# A Minibinder at the Surface of a Sulfuricurvum Peroxiredoxin

The target, a peroxiredoxin family protein from Sulfuricurvum sp.: MSRLEEWKSAPWFKMRSFQGDDINLDAYRGRYVLLSFYRYASCPFCNLRVHESIQKNDYFRSLGLEMIAVFQSPDDKLAEYVGKQPLNYPIIGDPDLQLYRLYRVETSWIGLLKAFLFRPHKILTSVFLRGFFPGSIENEIQRLPADFLINPQGKIEIAYYGKDIGDHIAYETIENVLRNDIIES

The starting design, a 64-residue minibinder: MTRDELIKFMALKHQRVQMKYGAAHERARENGDPEEVHERIAAGYLREHLRLSRQFFRELRELQ

The predicted pose of the binder on its target:
Amino acid sequence: MSRLEEWKSAPWFKMRSFQGDDINLDAYRGRYVLLSFYRYASCPFCNLRVHESIQKNDYFRSLGLEMIAVFQSPDDKLAEYVGKQPLNYPIIGDPDLQLYRLYRVETSWIGLLKAFLFRPHKILTSVFLRGFFPGSIENEIQRLPADFLINPQGKIEIAYYGKDIGDHIAYETIENVLRNDIIES
Amino acid sequence: MTRDELIKFMALKHQRVQMKYGAAHERARENGDPEEVHERIAAGYLREHLRLSRQFFRELRELQ
């Protein structure tokens, strides 16, 4: 299956978040949405990225952005791992991989290996500095992350497919889009 | 062994090393062990990481 194209309508969905809220993509019309696909709930890279996103959430909300995270893990594993962080935006458990198939999110053994070969500092930071310990693995161990910046009209403005398991869209890239939109509005 | 099999095999070996040293770090935190213990665990992880990385590139070269 081919990757989603930029400037096409984002596939619609309605899911329940780990926190118990109904998440309907159409309800986000009028704001930007960053829809981020993660791996399994105990993944140190994923927990590091969520940690960073929590810290930046208020700033990005002030720029008109709402964040949504999707994990391959069921809610009980989310509660055991990433759900222990002070979450301030919705996380969707998608153990049946419905959203992963809808957004064509990829897997890669080389993408898993490359992170170990070339990103050991992220592993050290996540595990030893932040204490995000690896645990159970739900679904695809070789799942690659992906991020979709969806504009206020429901179109995919950026479709970012990660090249390895630690590769998410840069926050600066998102900020540049949001700042340019504010200037032009 | 094919290239794809080598890649998968080495990815899984690296994953197991991460889990081993992550578990060791977690136990050291639960025990209240001093910083020197955490530093030894991190150093051990880096040594194993380097060993596996050298093994991968050596074996990849032998396939060619």
């Amino acid at each position: 299956m081919s990757r989603l194209e930029e400037w096409k309508s984002a596939p619609w969905f309605k899911m329940r978040s780990f926190q118990g809220d109904d998440i309907n993509l159409d309800a986000y019309r009028g704001r930007y949405v960053l829809l981020s696909f993660y791996r399994y709930a105990s993944c140190p890279f994923c927990n590091l990225r969520v940690h960073e996103s929590i810290q930046k959430n208020d700033y990005f909300r002030s720029l008109g952005l709402e964040m949504i995270a999707v994990f391959q893990s069921p809610d009980d594993k989310l509660a055991e791992y990433v759900g222990k962080q002070p979450l301030n935006y919705p996380i969707i458990g998608d153990p049946d991989l419905q959203l992963y198939r809808l957004y064509r999110v990829e897997t890669s053994w080389i993408g898993l290996l490359k992170a170990f070969l070339f990103r050991p500092h992220k592993i050290l930071t996540s595990v030893f500095l932040r204490g995000f310990f690896p645990g159970s693995i739900e679904n695809e161990i070789q799942r690659l992350p992906a991020d979709f910046l969806i504009n206020p009209q429901g179109k995919i403005e950026i479709a970012y497919y990660g090249k390895d398991i630690g590769d998410h869209i840069a926050y600066e890239t998102i900020e540049n889009v949001l700042r340019n939109d504010i200037i032009e509005s | 062994m094919t290239r794809d099999e080598l890649i998968k095999f080495m990815a899984l070996k690296h994953q197991r090393v991460q889990m081993k040293y992550g578990a060791a770090h977690e136990r050291a935190r639960e025990n209240g062990d001093p910083e020197e213990v955490h530093e030894r665990i991190a150093a051990g992880y880096l040594r194993e990481h380097l060993r596996l990385s050298r093994q991968f590139f050596r074996e990849l070269r032998e396939l060619q």

The site is largely hydrophobic. Target helices present W109, L112, L113, F116, L117, I123, L124 and F128, while loops add F133, P134 and I141. The binder lays two helices across this surface.

All structures and binding effects here are computed predictions, not laboratory measurements. Each candidate makes one edit to the baseline, the best design so far, and is compared with it.

## Helix 1 and the target's aromatic rings

Is binding better after K to R at position 8? No, it is predicted to be about the same. Both side chains lie against target W109. Each offers the ring a long stem and a positive charge, which may make them interchangeable. K8 stays.

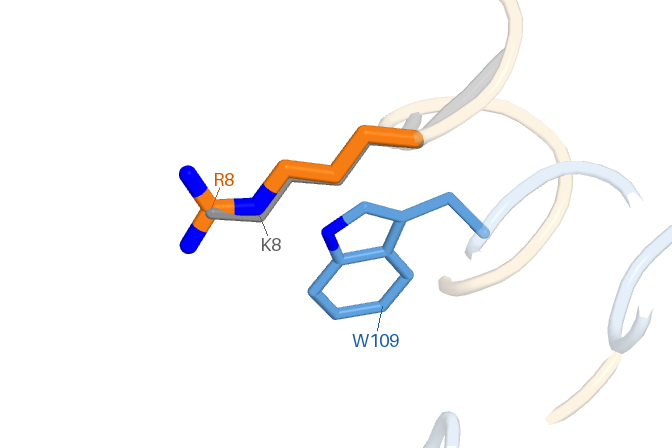
K to R at position 8, with the old side chain in gray, the new one in orange and target W109 in blue. These views use one predicted model apiece and draw its polar contacts as dashes; only those that persist from model to model count as bonds in the text.

Is E to R at position 26 bad news for binding? No, good news: predicted binding rises. The binder's glutamate only grazes target F133, whereas arginine rests against it. The longer side chain probably covers this loop residue better, and an aromatic face generally suits a positive charge more than a negative one. R26 joins the baseline.

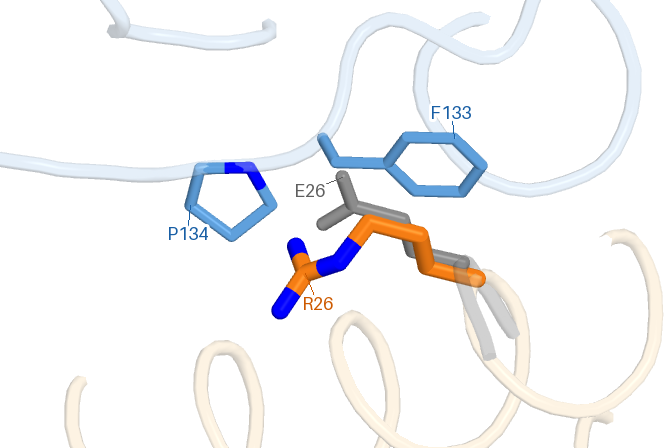
E to R at position 26, beside target F133 and P134.

What does Q to L at position 18 do to binding strength? Computed binding strength increases greatly. Both residues meet target F116, so the likely difference is the chemistry of the contact. Glutamine's amide is costly to withdraw from water without hydrogen-bond partners, while leucine brings only hydrocarbon to this greasy surface. L18 is carried forward with R26.

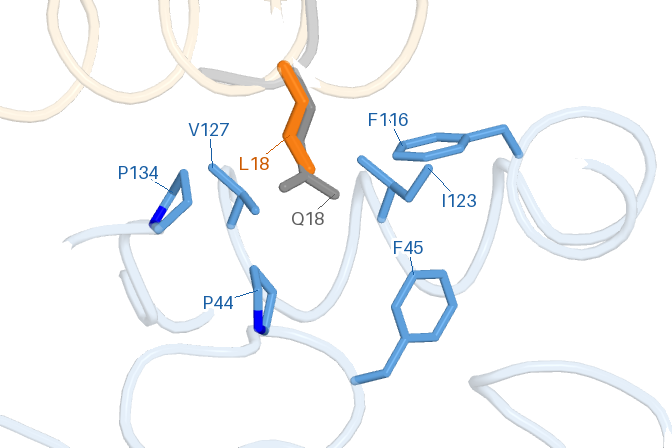
Q to L at position 18, among target P44, F45, F116, I123, V127 and P134.

Is the candidate with R to Y at position 29 a stronger binder than the baseline? No, the two are predicted to be equivalent. Binder R29 touches target F133 and hydrogen-bonds to the backbone of target F128 and L129. Tyrosine keeps only the F133 contact. Meanwhile, binder H25 settles against target V127 and bonds to its backbone, perhaps offsetting the loss. R29 stays.

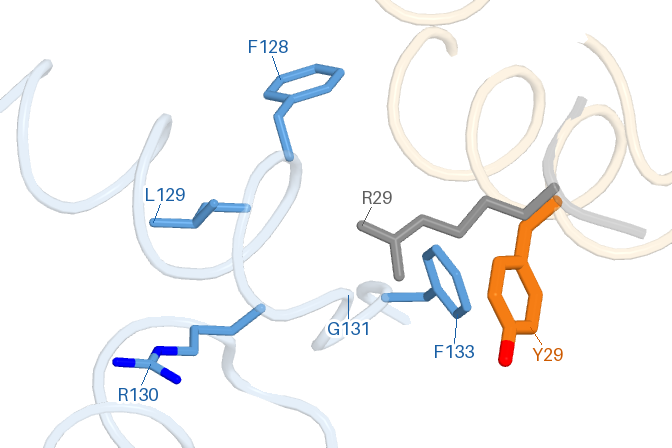
R to Y at position 29, near target F128, L129 and F133.

## Helix 2 and the target's leucines

After L to V at position 46, does the binder hold the target more or less tightly? Apparently neither; modelled binding looks unchanged. Valine is shorter than leucine but still reaches target L124, so either seems to supply enough nonpolar surface. The baseline keeps L46.

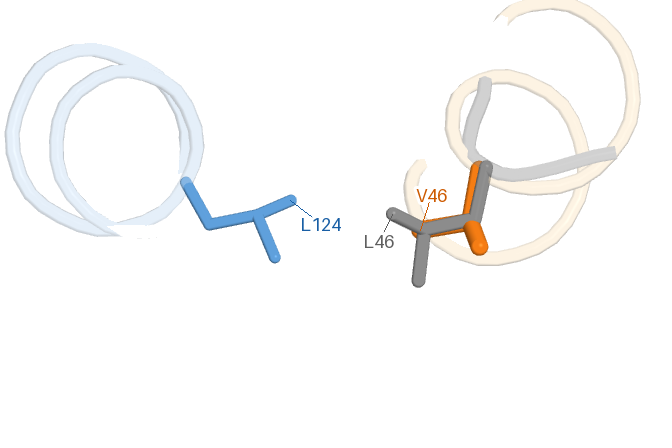
L to V at position 46, beside target L124.

Does S to T at position 53 make binding better? No, expected binding holds level. Serine scarcely reaches target L117, while threonine, with its extra methyl group, sits against it. The added contact may simply be too small to matter, and S53 remains.

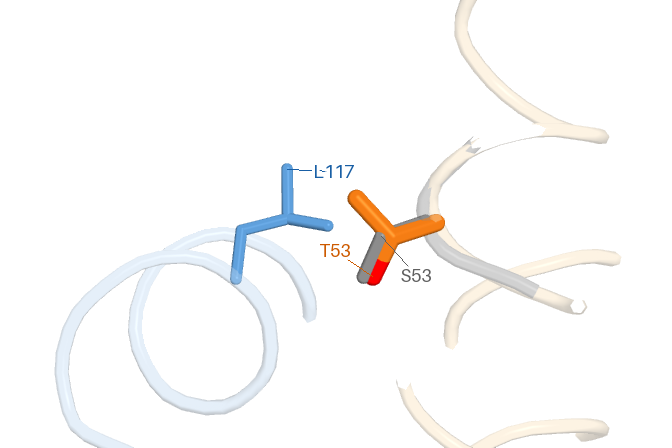
S to T at position 53, beside target L117.

## Around target F133 and F116

Does binding suffer with R to V at position 29? No, the prediction is neutral. Valine stays against target F133 but cannot make arginine's hydrogen bonds to the backbone of target F128 and L129. Binder H25 again gains a bond to the backbone of target V127. As with tyrosine, the arginine's bonds appear replaceable, though the baseline retains R29.

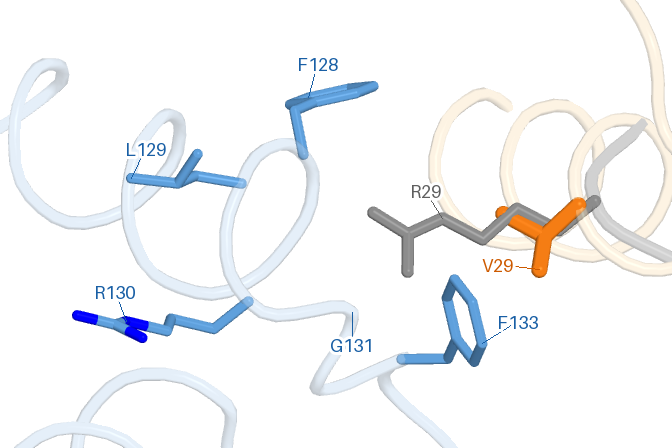
R to V at position 29, near target F128, L129 and F133.

How does H to V at position 49 affect binding strength? Predicted strength is essentially unaffected. On helix 2, histidine hydrogen-bonds to the backbone of target F116, a residue that valine only brushes. New contacts elsewhere may compensate: binder L18 meets target P134, binder H25 meets target V127, and binder I41 meets target F128. H49 stays.

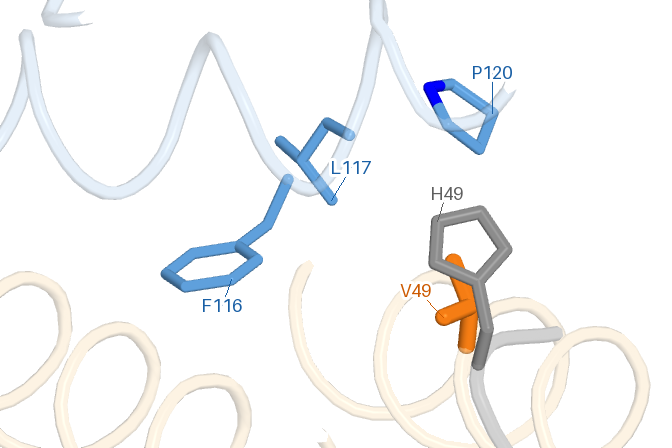
H to V at position 49, near target F116, L117 and P120.

Does R to F at position 26 give a stronger binder than the baseline? No, a comparable one in the model. Phenylalanine lies against target F133, as arginine does. Since an uncharged ring serves equally well, the earlier gain probably comes from reaching F133 or removing glutamate, rather than from positive charge itself. R26 is kept.

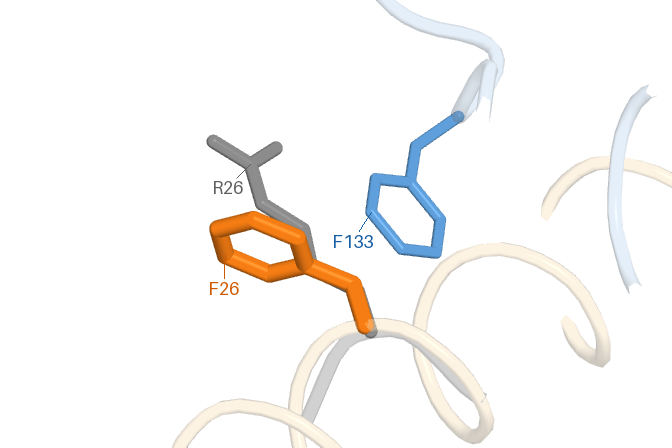
R to F at position 26, beside target F133.

## Target F128 and the neighbouring loop

With Y to M at position 45, is binding tighter or looser? Neither, by the prediction. Both helix 2 side chains contact target I123 and F128, so a ring seems optional. Elsewhere, binder Q15 gains a hydrogen bond to target Y40, and binder L18 reaches target P44 and P134. In exchange, binder I7 leaves target L113, and binder H25 and H49 lose their bonds to the target backbone. These shifts may cancel out. Y45 remains.

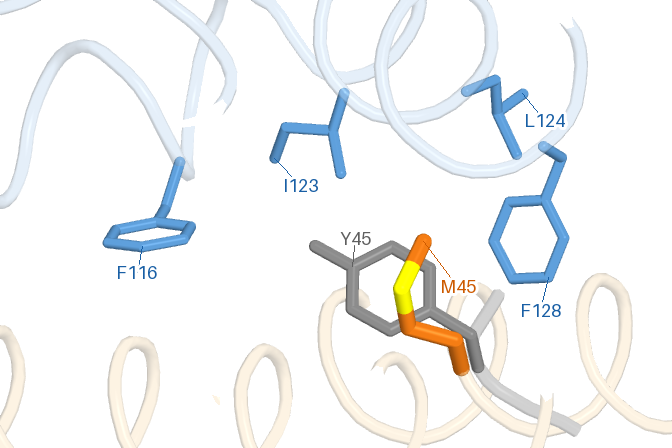
Y to M at position 45, among target F116, I123, L124 and F128.

Is binding improved by I to M at position 41? No, computed binding is much the same. From helix 2, both side chains only skim target F128, so methionine's flexibility brings no closer contact. The baseline keeps I41.

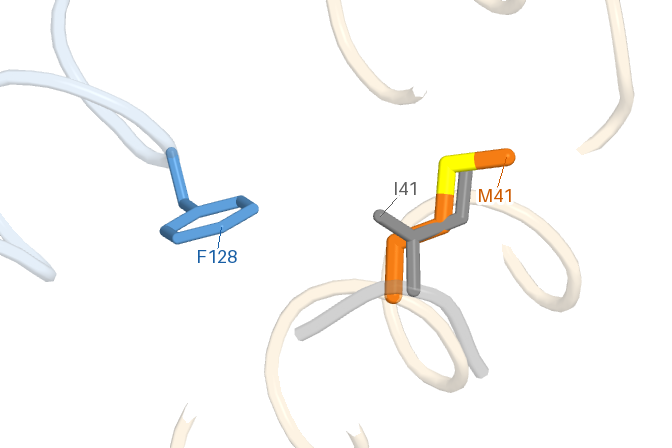
I to M at position 41, beside target F128.

Is R to K at position 26 a setback for binding? No, it is predicted to be neutral. Lysine preserves the contact with target F133. Arginine, phenylalanine and lysine all rest on that ring and fare alike, suggesting that several kinds of long or bulky side chain will serve. R26 stays.

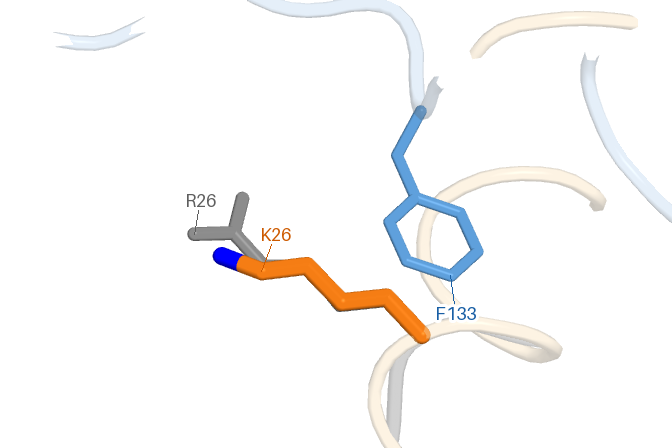
R to K at position 26, beside target F133.

## The W109 helix and the periphery

What is the impact of K to Q at position 8? Modelled binding strength is about the same. Glutamine leans on target W109 just as lysine and arginine do, so this helix 1 contact does not appear to need a charge. K8 is retained.

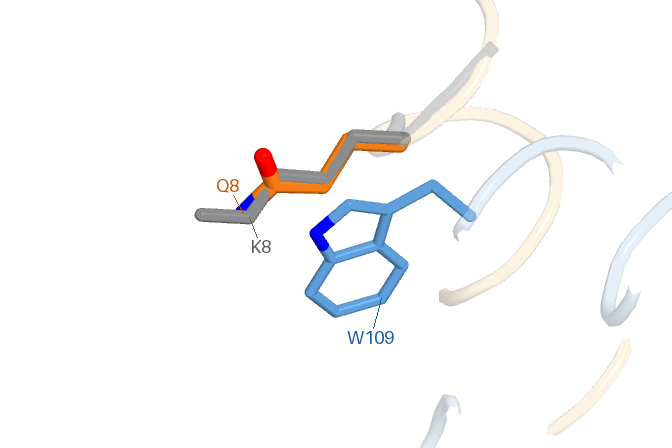
K to Q at position 8, beside target W109.

Is the candidate with V to I at position 37 stronger than the baseline? No, its expected binding is equivalent. Neither helix 2 residue keeps up a contact with the target, so the extra carbon presumably has nothing to work with. V37 stays.

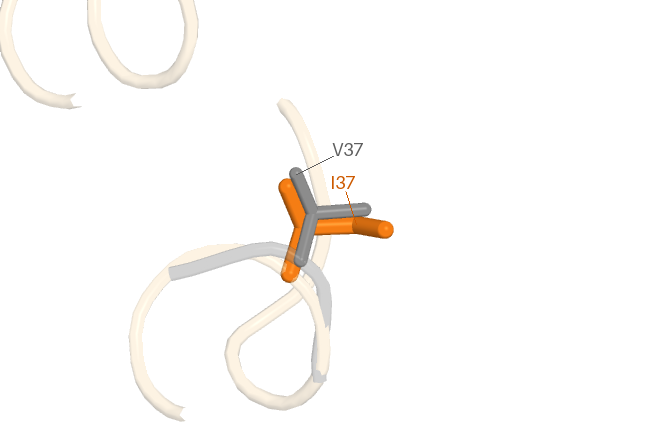
V to I at position 37, with no target residue close enough to be drawn.

After A to L at position 11, does the binder grip more or less firmly? Far less firmly, the model predicts. Alanine's methyl group on helix 1 nestles against target L112 and L113. With leucine, the binder cannot be reliably placed on the target, so there are no new contacts to inspect. A plausible inference is that the larger side chain does not fit and forces the helices of binder and target apart. The baseline keeps A11.

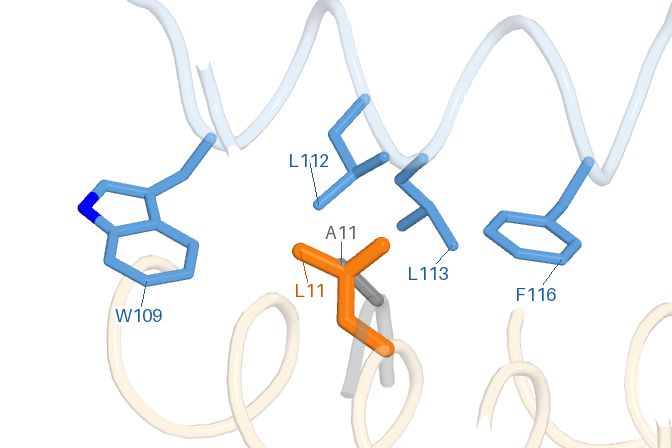
A to L at position 11, with target W109, L112, L113 and F116.

## From target F128 to L117

Is binding better after H to A at position 25? Yes, it is predicted to be better. On helix 1, histidine contacts target F128 and F133 and hydrogen-bonds to the F128 backbone. Alanine gives up the bond but still touches both residues. Binder L18 also gains contact with target P44 and P134, and binder I41 with target F128. The smaller side chain may let the surfaces settle together, although similar added contacts bring no gain in other candidates. A25 enters the baseline.

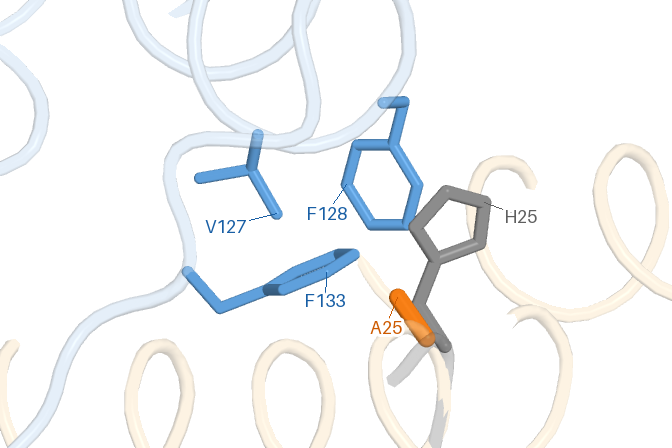
H to A at position 25, near target V127, F128 and F133.

Does F to R at position 57 hurt binding? No, the computed effect is neutral. Phenylalanine, late in helix 2, touches target L117, while arginine finds no lasting partner on the target. The contact seems dispensable, perhaps because binder F56 also covers L117. F57 remains.

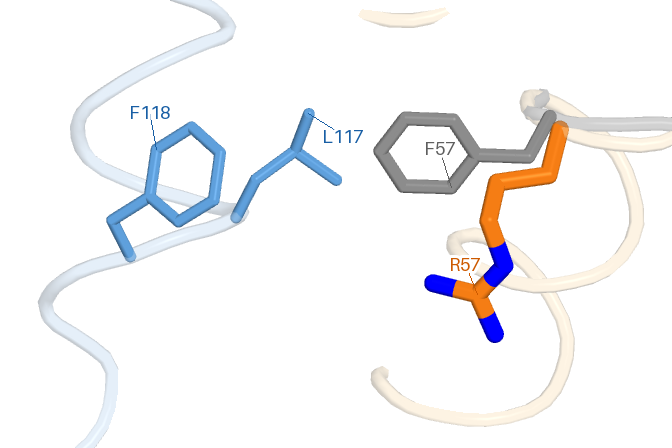
F to R at position 57, near target L117 and F118.

What happens to binding strength with H to F at position 49? It is predicted to hold steady. Phenylalanine keeps histidine's contacts with target L117 and P120 but loses the hydrogen bond to the backbone of target F116, and binder L18 slips away from target P44. Together with the valine result, this suggests that the bond adds little net strength. H49 stays.

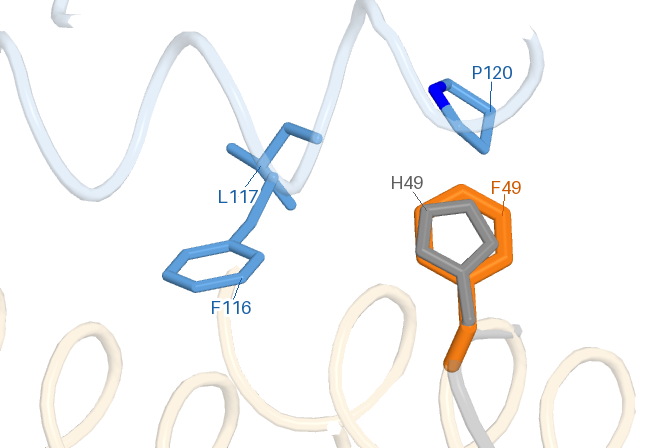
H to F at position 49, near target F116, L117 and P120.

## The whole interface

The best design combines E to R at position 26, Q to L at position 18 and H to A at position 25. Its interface is modelled with confidence, and it is predicted to bind far better than the start.

Its sequence: MTRDELIKFMALKHQRVLMKYGAAARRARENGDPEEVHERIAAGYLREHLRLSRQFFRELRELQ

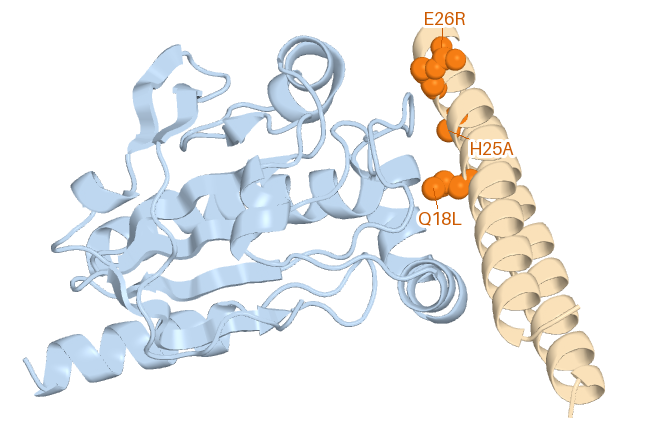
The final complex, with the target in pale blue, the binder in pale orange and the edited side chains L18, A25 and R26 as orange spheres.

The predictions favor a close, mostly nonpolar fit along binder helix 1. Position 18 gains most from a hydrophobic side chain, with leucine meeting target P44, F116 and P134. Small residues are favored at position 11, against target L112 and L113, and at position 25, against target F128 and F133. Position 26 benefits from a side chain that lies against target F133, whether arginine, lysine or phenylalanine.

Helix 2 covers target L117, I123, L124 and F128 and tolerates each single edit tried there, as do positions 8 and 29 on helix 1. Hydrogen bonds to the target backbone from positions 25, 29 and 49 can each be given up without a predicted cost. What the predictions discourage is bulk at position 11, a polar amide at 18, histidine at 25 and glutamate at 26.